A tryptophan on a helix near the C-terminus is the most distinctive residue of this site on the target, an RNA-binding protein (the sequence may be just one domain). The starting design, a 68-residue minibinder, meets it with both of its helices.

Target: MLWYIVDGWNIINKVLPLKTSLSPPQELISYIRRNRLTGSRNNKVTVVFDGKEWKDIYEREFEIIFTGEISADEVIKRKVEKYKYKKQIVVISDDRQIIEFIKREGATSQKIEEFVRKKKKNKKRNIFEKEIDEALQNQITEELKKIWLNE

Starting binder: PSAEERAEARSLYYQLLDLVFANYNEFAREIKEKYGADSAEAKRRLEKLERKMEALKAEIIAGIDANQ

Every structure and every effect on binding described here is a computer prediction, not a measurement.

Does D65E hurt binding, given that the binder's D65, on helix 2, hydrogen-bonds to target Y58 and forms a salt bridge with target R60? No, it is predicted to be essentially neutral, and the starting design remains the running best. The longer glutamate keeps both interactions, and binder I64 comes to rest against Y58. Either acid seems able to reach these partners.

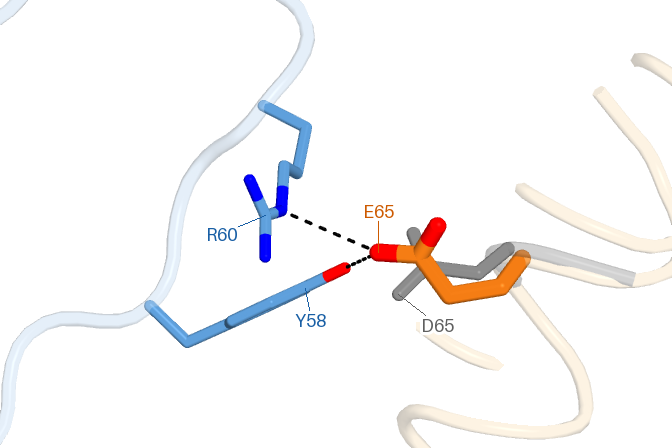
D65E beside target Y58 and R60, with the old side chain in gray, the new one in orange and target residues in blue. Throughout, dashed lines are the polar contacts of just the one model drawn; the text follows the consensus of the predictions, so the two can differ.

If D65K puts a lysine in place of that same aspartate, the partner of target Y58 and R60, does the binder hold on any differently? Yes, its predicted hold is far weaker, and the variant is dropped. No reliable bound arrangement emerges. The likely cause is charge reversal, since lysine would repel the arginine that aspartate attracts.

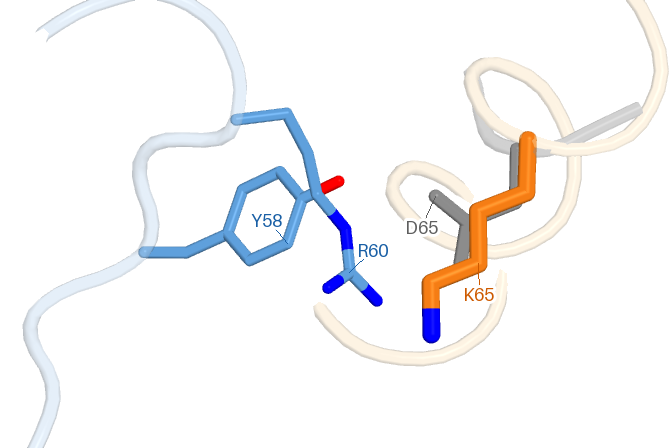
D65K laid onto the earlier design's pose, with target Y58 and R60.

How does E54R rate, where the binder's E54 on helix 2 lies close to another negative charge, target D56? Most likely neutral for predicted binding, so E54 stays. The arginine forms a salt bridge with D56. Elsewhere, binder L19 shifts from target I132 to I140, and binder N25 hydrogen-bonds to the backbone of target L22. Turning repulsion into attraction may be worth little here because water screens the charges.

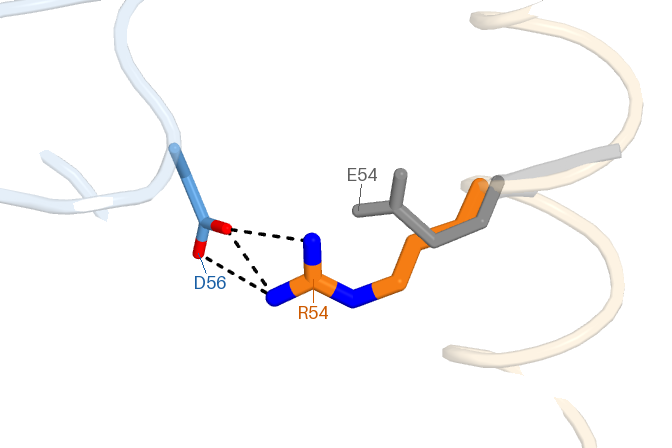
E54R next to target D56.

Would L56T, which replaces a helix 2 leucine lying against target W148, make the binder worse or better? Better, by prediction, and this variant becomes the running best. Threonine still touches W148 and also hydrogen-bonds to it. Binder Y24 joins the packing around W148, and binder Y14 and L19 pick up target E59 and I140 respectively, while binder K52 loses its hydrogen bond to the backbone of target I147. A small hydroxyl-bearing side chain plausibly gives the tryptophan a polar partner while letting neighbors close in.

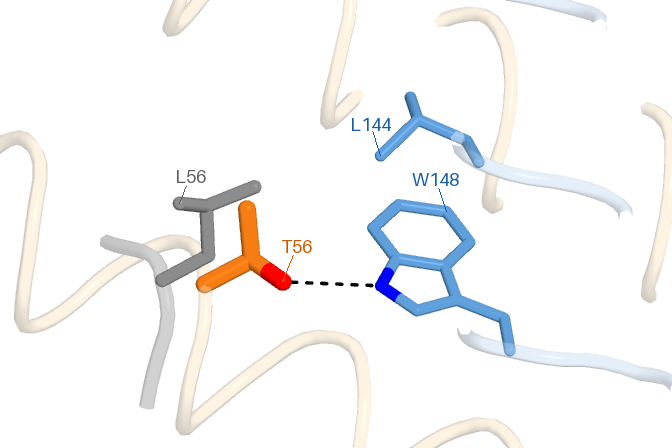
L56T with target L144 and W148.

If K48N were built, replacing a helix 2 lysine that rests on target E151 and forms a salt bridge with it, would it beat the running best? Probably not; the two are predicted to be even, and K48 is kept. The shorter, uncharged asparagine only grazes target W148 and E151. That salt bridge, at the very end of the target chain, apparently contributes little.

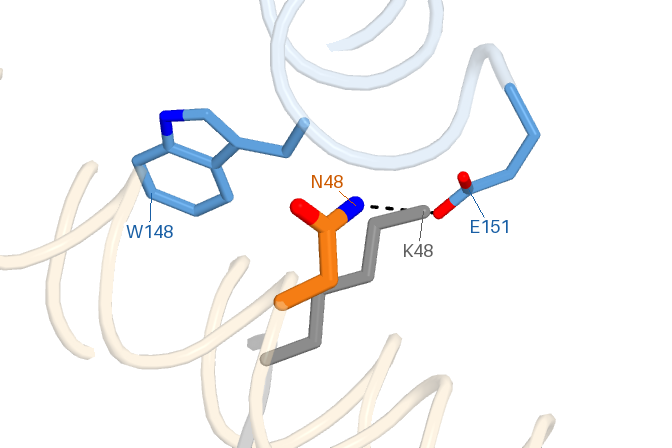
K48N near target W148 and E151.

Does F27Y harm binding, when the binder's F27 on helix 1 nestles among target L144, K145, W148 and L149? Yes, predicted binding suffers, so phenylalanine stays. Tyrosine hydrogen-bonds to the backbone of target T141 and keeps K145, W148 and L149, but loses L144. Binder L16 also gains contact with target I140. The new bond may not repay the cost of fitting a hydroxyl into a largely nonpolar patch.

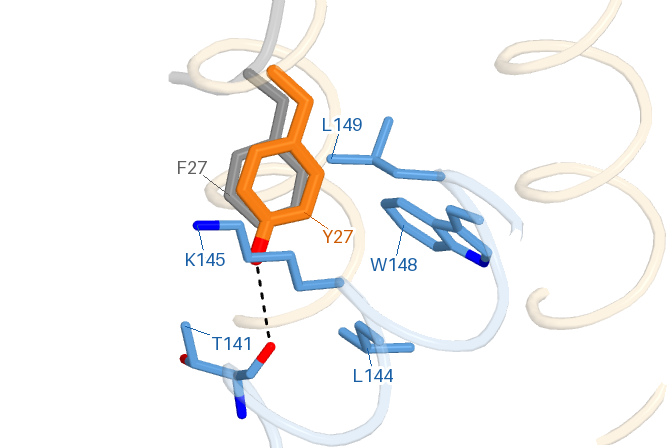
F27Y among target T141, L144, K145, W148 and L149.

Does the grip change with K52R, at a helix 2 lysine that leans on target W148 and hydrogen-bonds to it through the binder's backbone? Not really; modelled binding is about the same, and K52 remains. Arginine preserves those contacts and adds hydrogen bonds to the backbone of target W148 and N150. Other contacts come and go, including a new salt bridge between binder R45 and target E151. Bonds made by a long, flexible side chain may do little more than replace bonds to water.

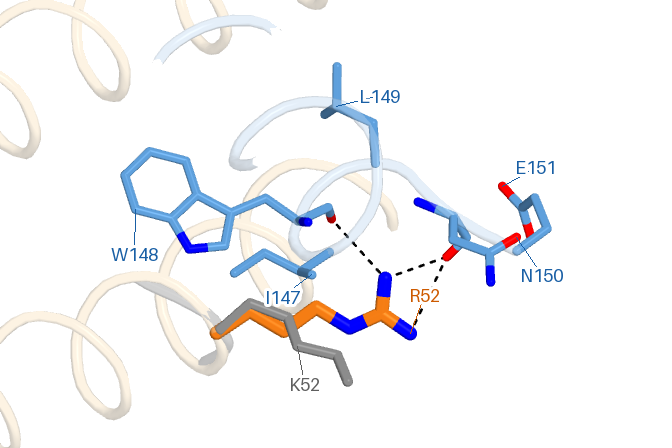
K52R alongside target residues I147 through E151.

How should F27E be rated, exchanging the binder ring that sits against target L144, K145, W148 and L149 for an acid? Very harmful, the prediction says, and it is not carried forward. The binder can no longer be placed on the target with confidence. Glutamate probably fails both by removing a broad nonpolar surface and by bringing a charge toward leucines and a tryptophan.

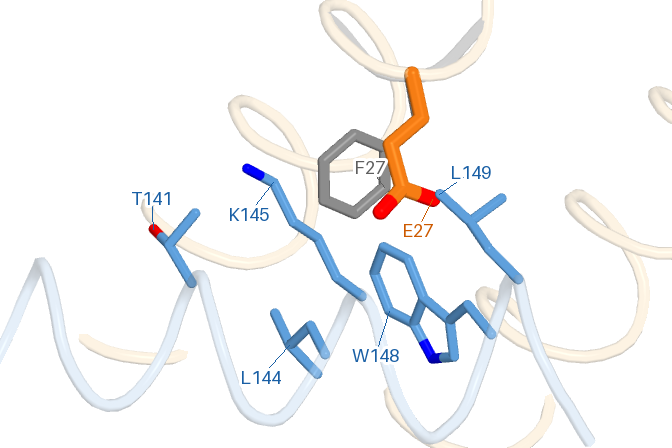
F27E superimposed on the earlier design's pose, with target T141, L144, K145, W148 and L149.

Is the binder better or worse with F21D, which removes a helix 1 ring in contact with target Q26? Neither, as computed, so the running best is unchanged. Aspartate hydrogen-bonds to target Y58, which binder L17 now touches too. Among the losses is the hydrogen bond from binder D18 to target S30. Gains and losses may cancel, and this ring looks dispensable.

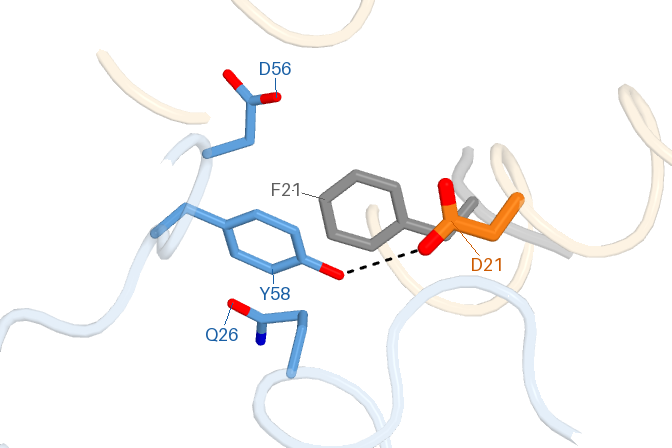
F21D with target Q26, D56 and Y58.

Would D65E, made this time in the design carrying L56T, beat the running best, whose D65 still pairs with target Y58 and R60? Most likely yes: predicted binding improves, and L56T/D65E becomes the running best. Glutamate makes the same hydrogen bond and salt bridge, while binder A7, L12 and Y14 lose touch with target R41, K130 and E59 respectively. These contacts do not explain the gain. The substitution is neutral in the starting design, so its value may depend on the rest of the sequence.

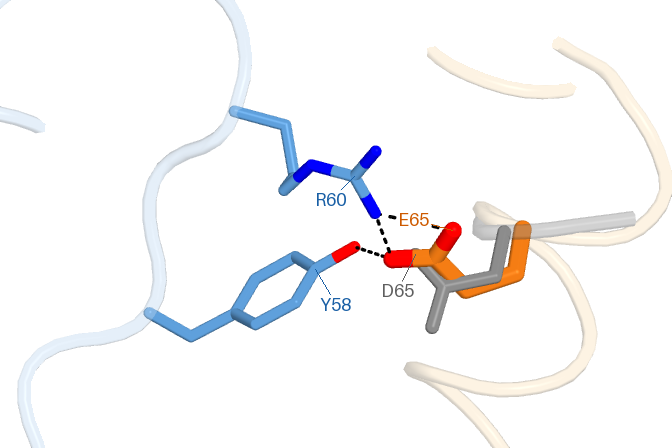
D65E with target Y58 and R60.

Is there a cost to F27G, which takes away the binder side chain lying on target L144, K145, W148 and L149? Yes, predicted binding suffers badly, and the variant is set aside. Glycine makes only glancing contact with L149. Binder N23 now touches W148, while binder K52 loses its backbone hydrogen bond to that residue. The missing ring probably leaves the patch uncovered, and glycine may also loosen the helix.

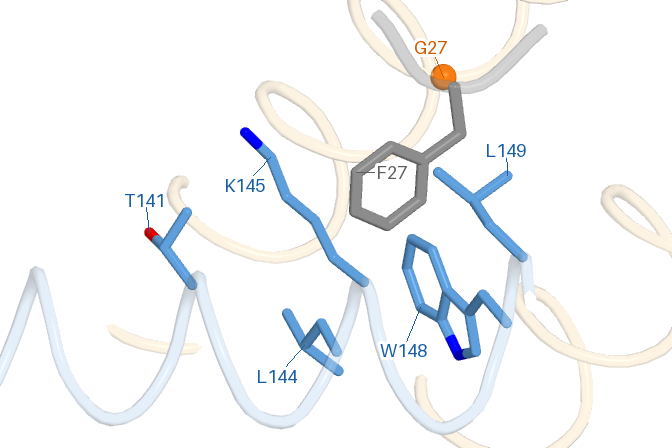
F27G facing target T141, L144, K145, W148 and L149.

With Y14N swapped in for the helix 1 tyrosine that lies against target R33 and Y58, does the binder hold on differently? Yes, it is expected to lose much of its hold, so Y14 stays. The modelled complex is too uncertain for new contacts to be read. Asparagine is presumably too short to replace a flat ring spanning an arginine and another tyrosine.

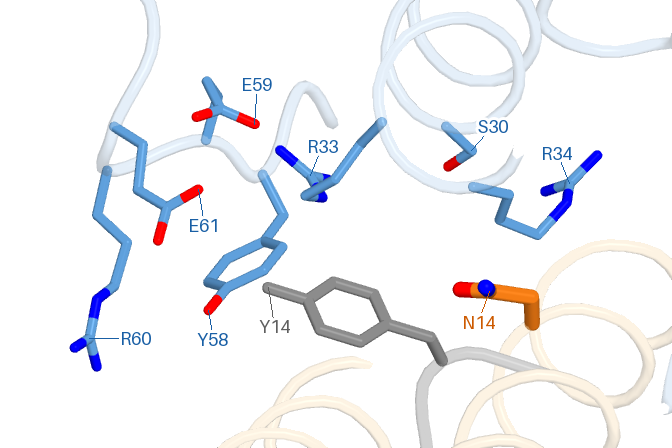
Y14N with target S30, R33, R34 and Y58 through E61.

What rating does L49R earn, at a helix 2 leucine that presses against target W148? Most likely very harmful to modelled binding, and leucine is retained. The prediction finds no dependable way to seat this variant. Arginine can stack on tryptophan in some settings, but here its length and charge probably disrupt a close nonpolar fit.

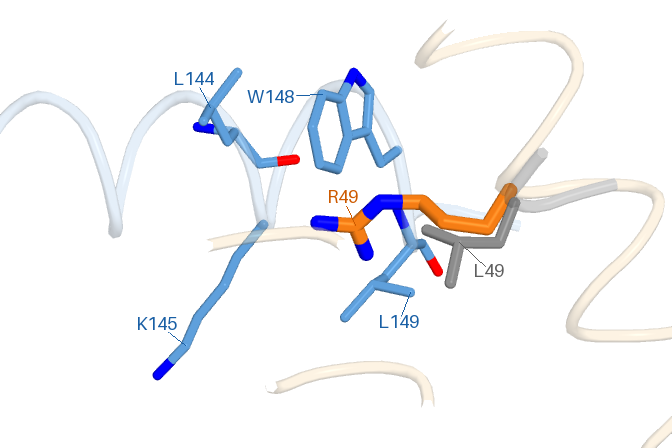
L49R laid onto the earlier design's pose, with target L144, K145, W148 and L149.

Hypothetically, would F21W tighten or loosen the binder's grip, given that its F21 touches target S23 in the running best? Neither, according to the prediction, and the substitution is not kept. Tryptophan contacts target S23 and Q26 and hydrogen-bonds to target E27, while binder L12 regains target K130. Covering more of the target at this spot seems to bring no net benefit.

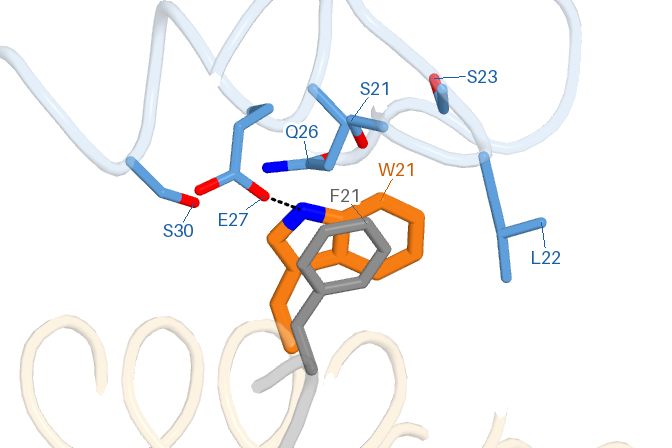
F21W near target S21, L22, S23, Q26, E27 and S30.

Suppose F21N were built, putting a small amide where the same ring meets target S23: would it beat the running best? Most likely yes; it is predicted to bind better, and F21N/L56T/D65E takes over. Asparagine only brushes target Q26. Binder L12 regains target K130, while binder Q15 and L19 lose their packing against target E131 and I140 respectively. The contacts offer no clear explanation. A small, neutral, polar residue may simply suit this position better than a ring or an acid.

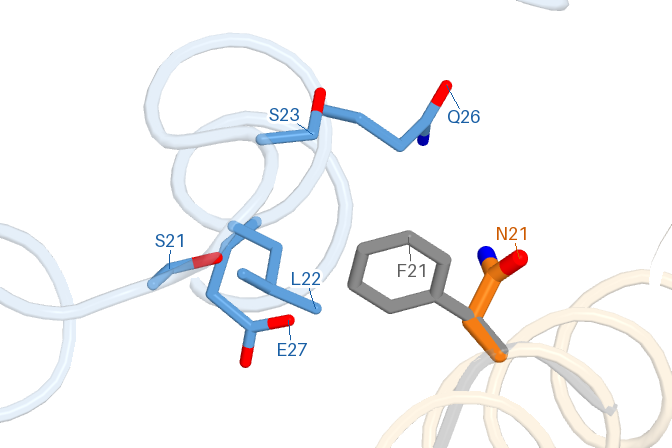
F21N near target S21, L22, S23, Q26 and E27.

Does T56R hurt, where the binder's T56 both touches target W148 and hydrogen-bonds to it? Yes, computed binding falls sharply, and threonine stays. Arginine still lies against W148, but the hydrogen bond is gone. So are the packing of binder Y24 and the backbone hydrogen bond of binder K52, both with that tryptophan. A long, charged side chain probably unsettles the cluster around it.

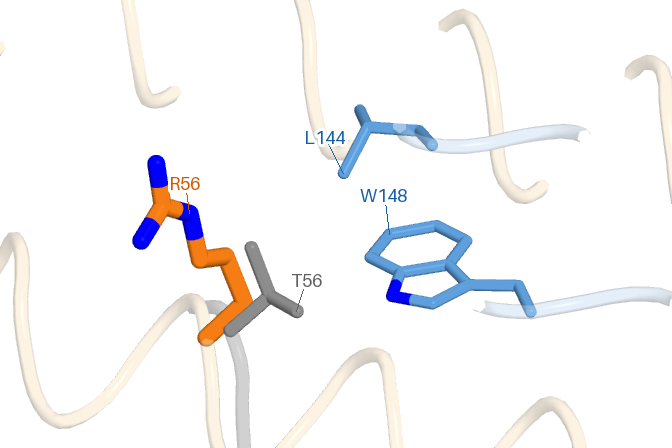
T56R with target L144 and W148.

The best design overall carries F21N/L56T/D65E. It is predicted to bind far better than the starting design, and its interface is modelled with confidence.

Final binder: PSAEERAEARSLYYQLLDLVNANYNEFAREIKEKYGADSAEAKRRLEKLERKMEATKAEIIAGIEANQ

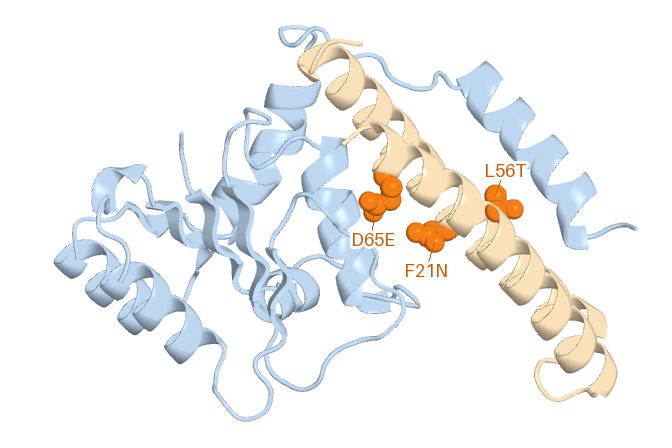
The whole final complex, with the target in pale blue, the binder in pale orange and the side chains changed by F21N/L56T/D65E as orange spheres.

The predictions favor a binder that encloses target W148 in a snug, mostly nonpolar cluster, here formed by binder V20, Y24, F27, L49, K52, M53 and T56. Position 27 does best with phenylalanine, which also covers target L144, K145 and L149. Tyrosine is worse there, and glutamate and glycine are far worse. Position 49 favors leucine, and position 56 a small threonine able to hydrogen-bond to the tryptophan. Arginine should be avoided at both.

At the target loop from Y58 to E61, the predictions favor keeping the aromatic binder Y14, which also meets target R33, and placing an acid at binder position 65 to pair with target Y58 and R60. Glutamate is preferred there once T56 is present, and lysine should be avoided. Binder Q15, L19 and N23 add contacts along the target from K130 to L144, though no variant tests them.

Binder positions 48, 52 and 54 tolerate the substitutions tried, and position 21 does best with a small, neutral asparagine that hardly meets the target. An extra salt bridge or hydrogen bond does not reliably improve predicted binding. The favored designs preserve the close fit around target W148, the ring against target R33 and Y58, and the negative charge opposite target R60.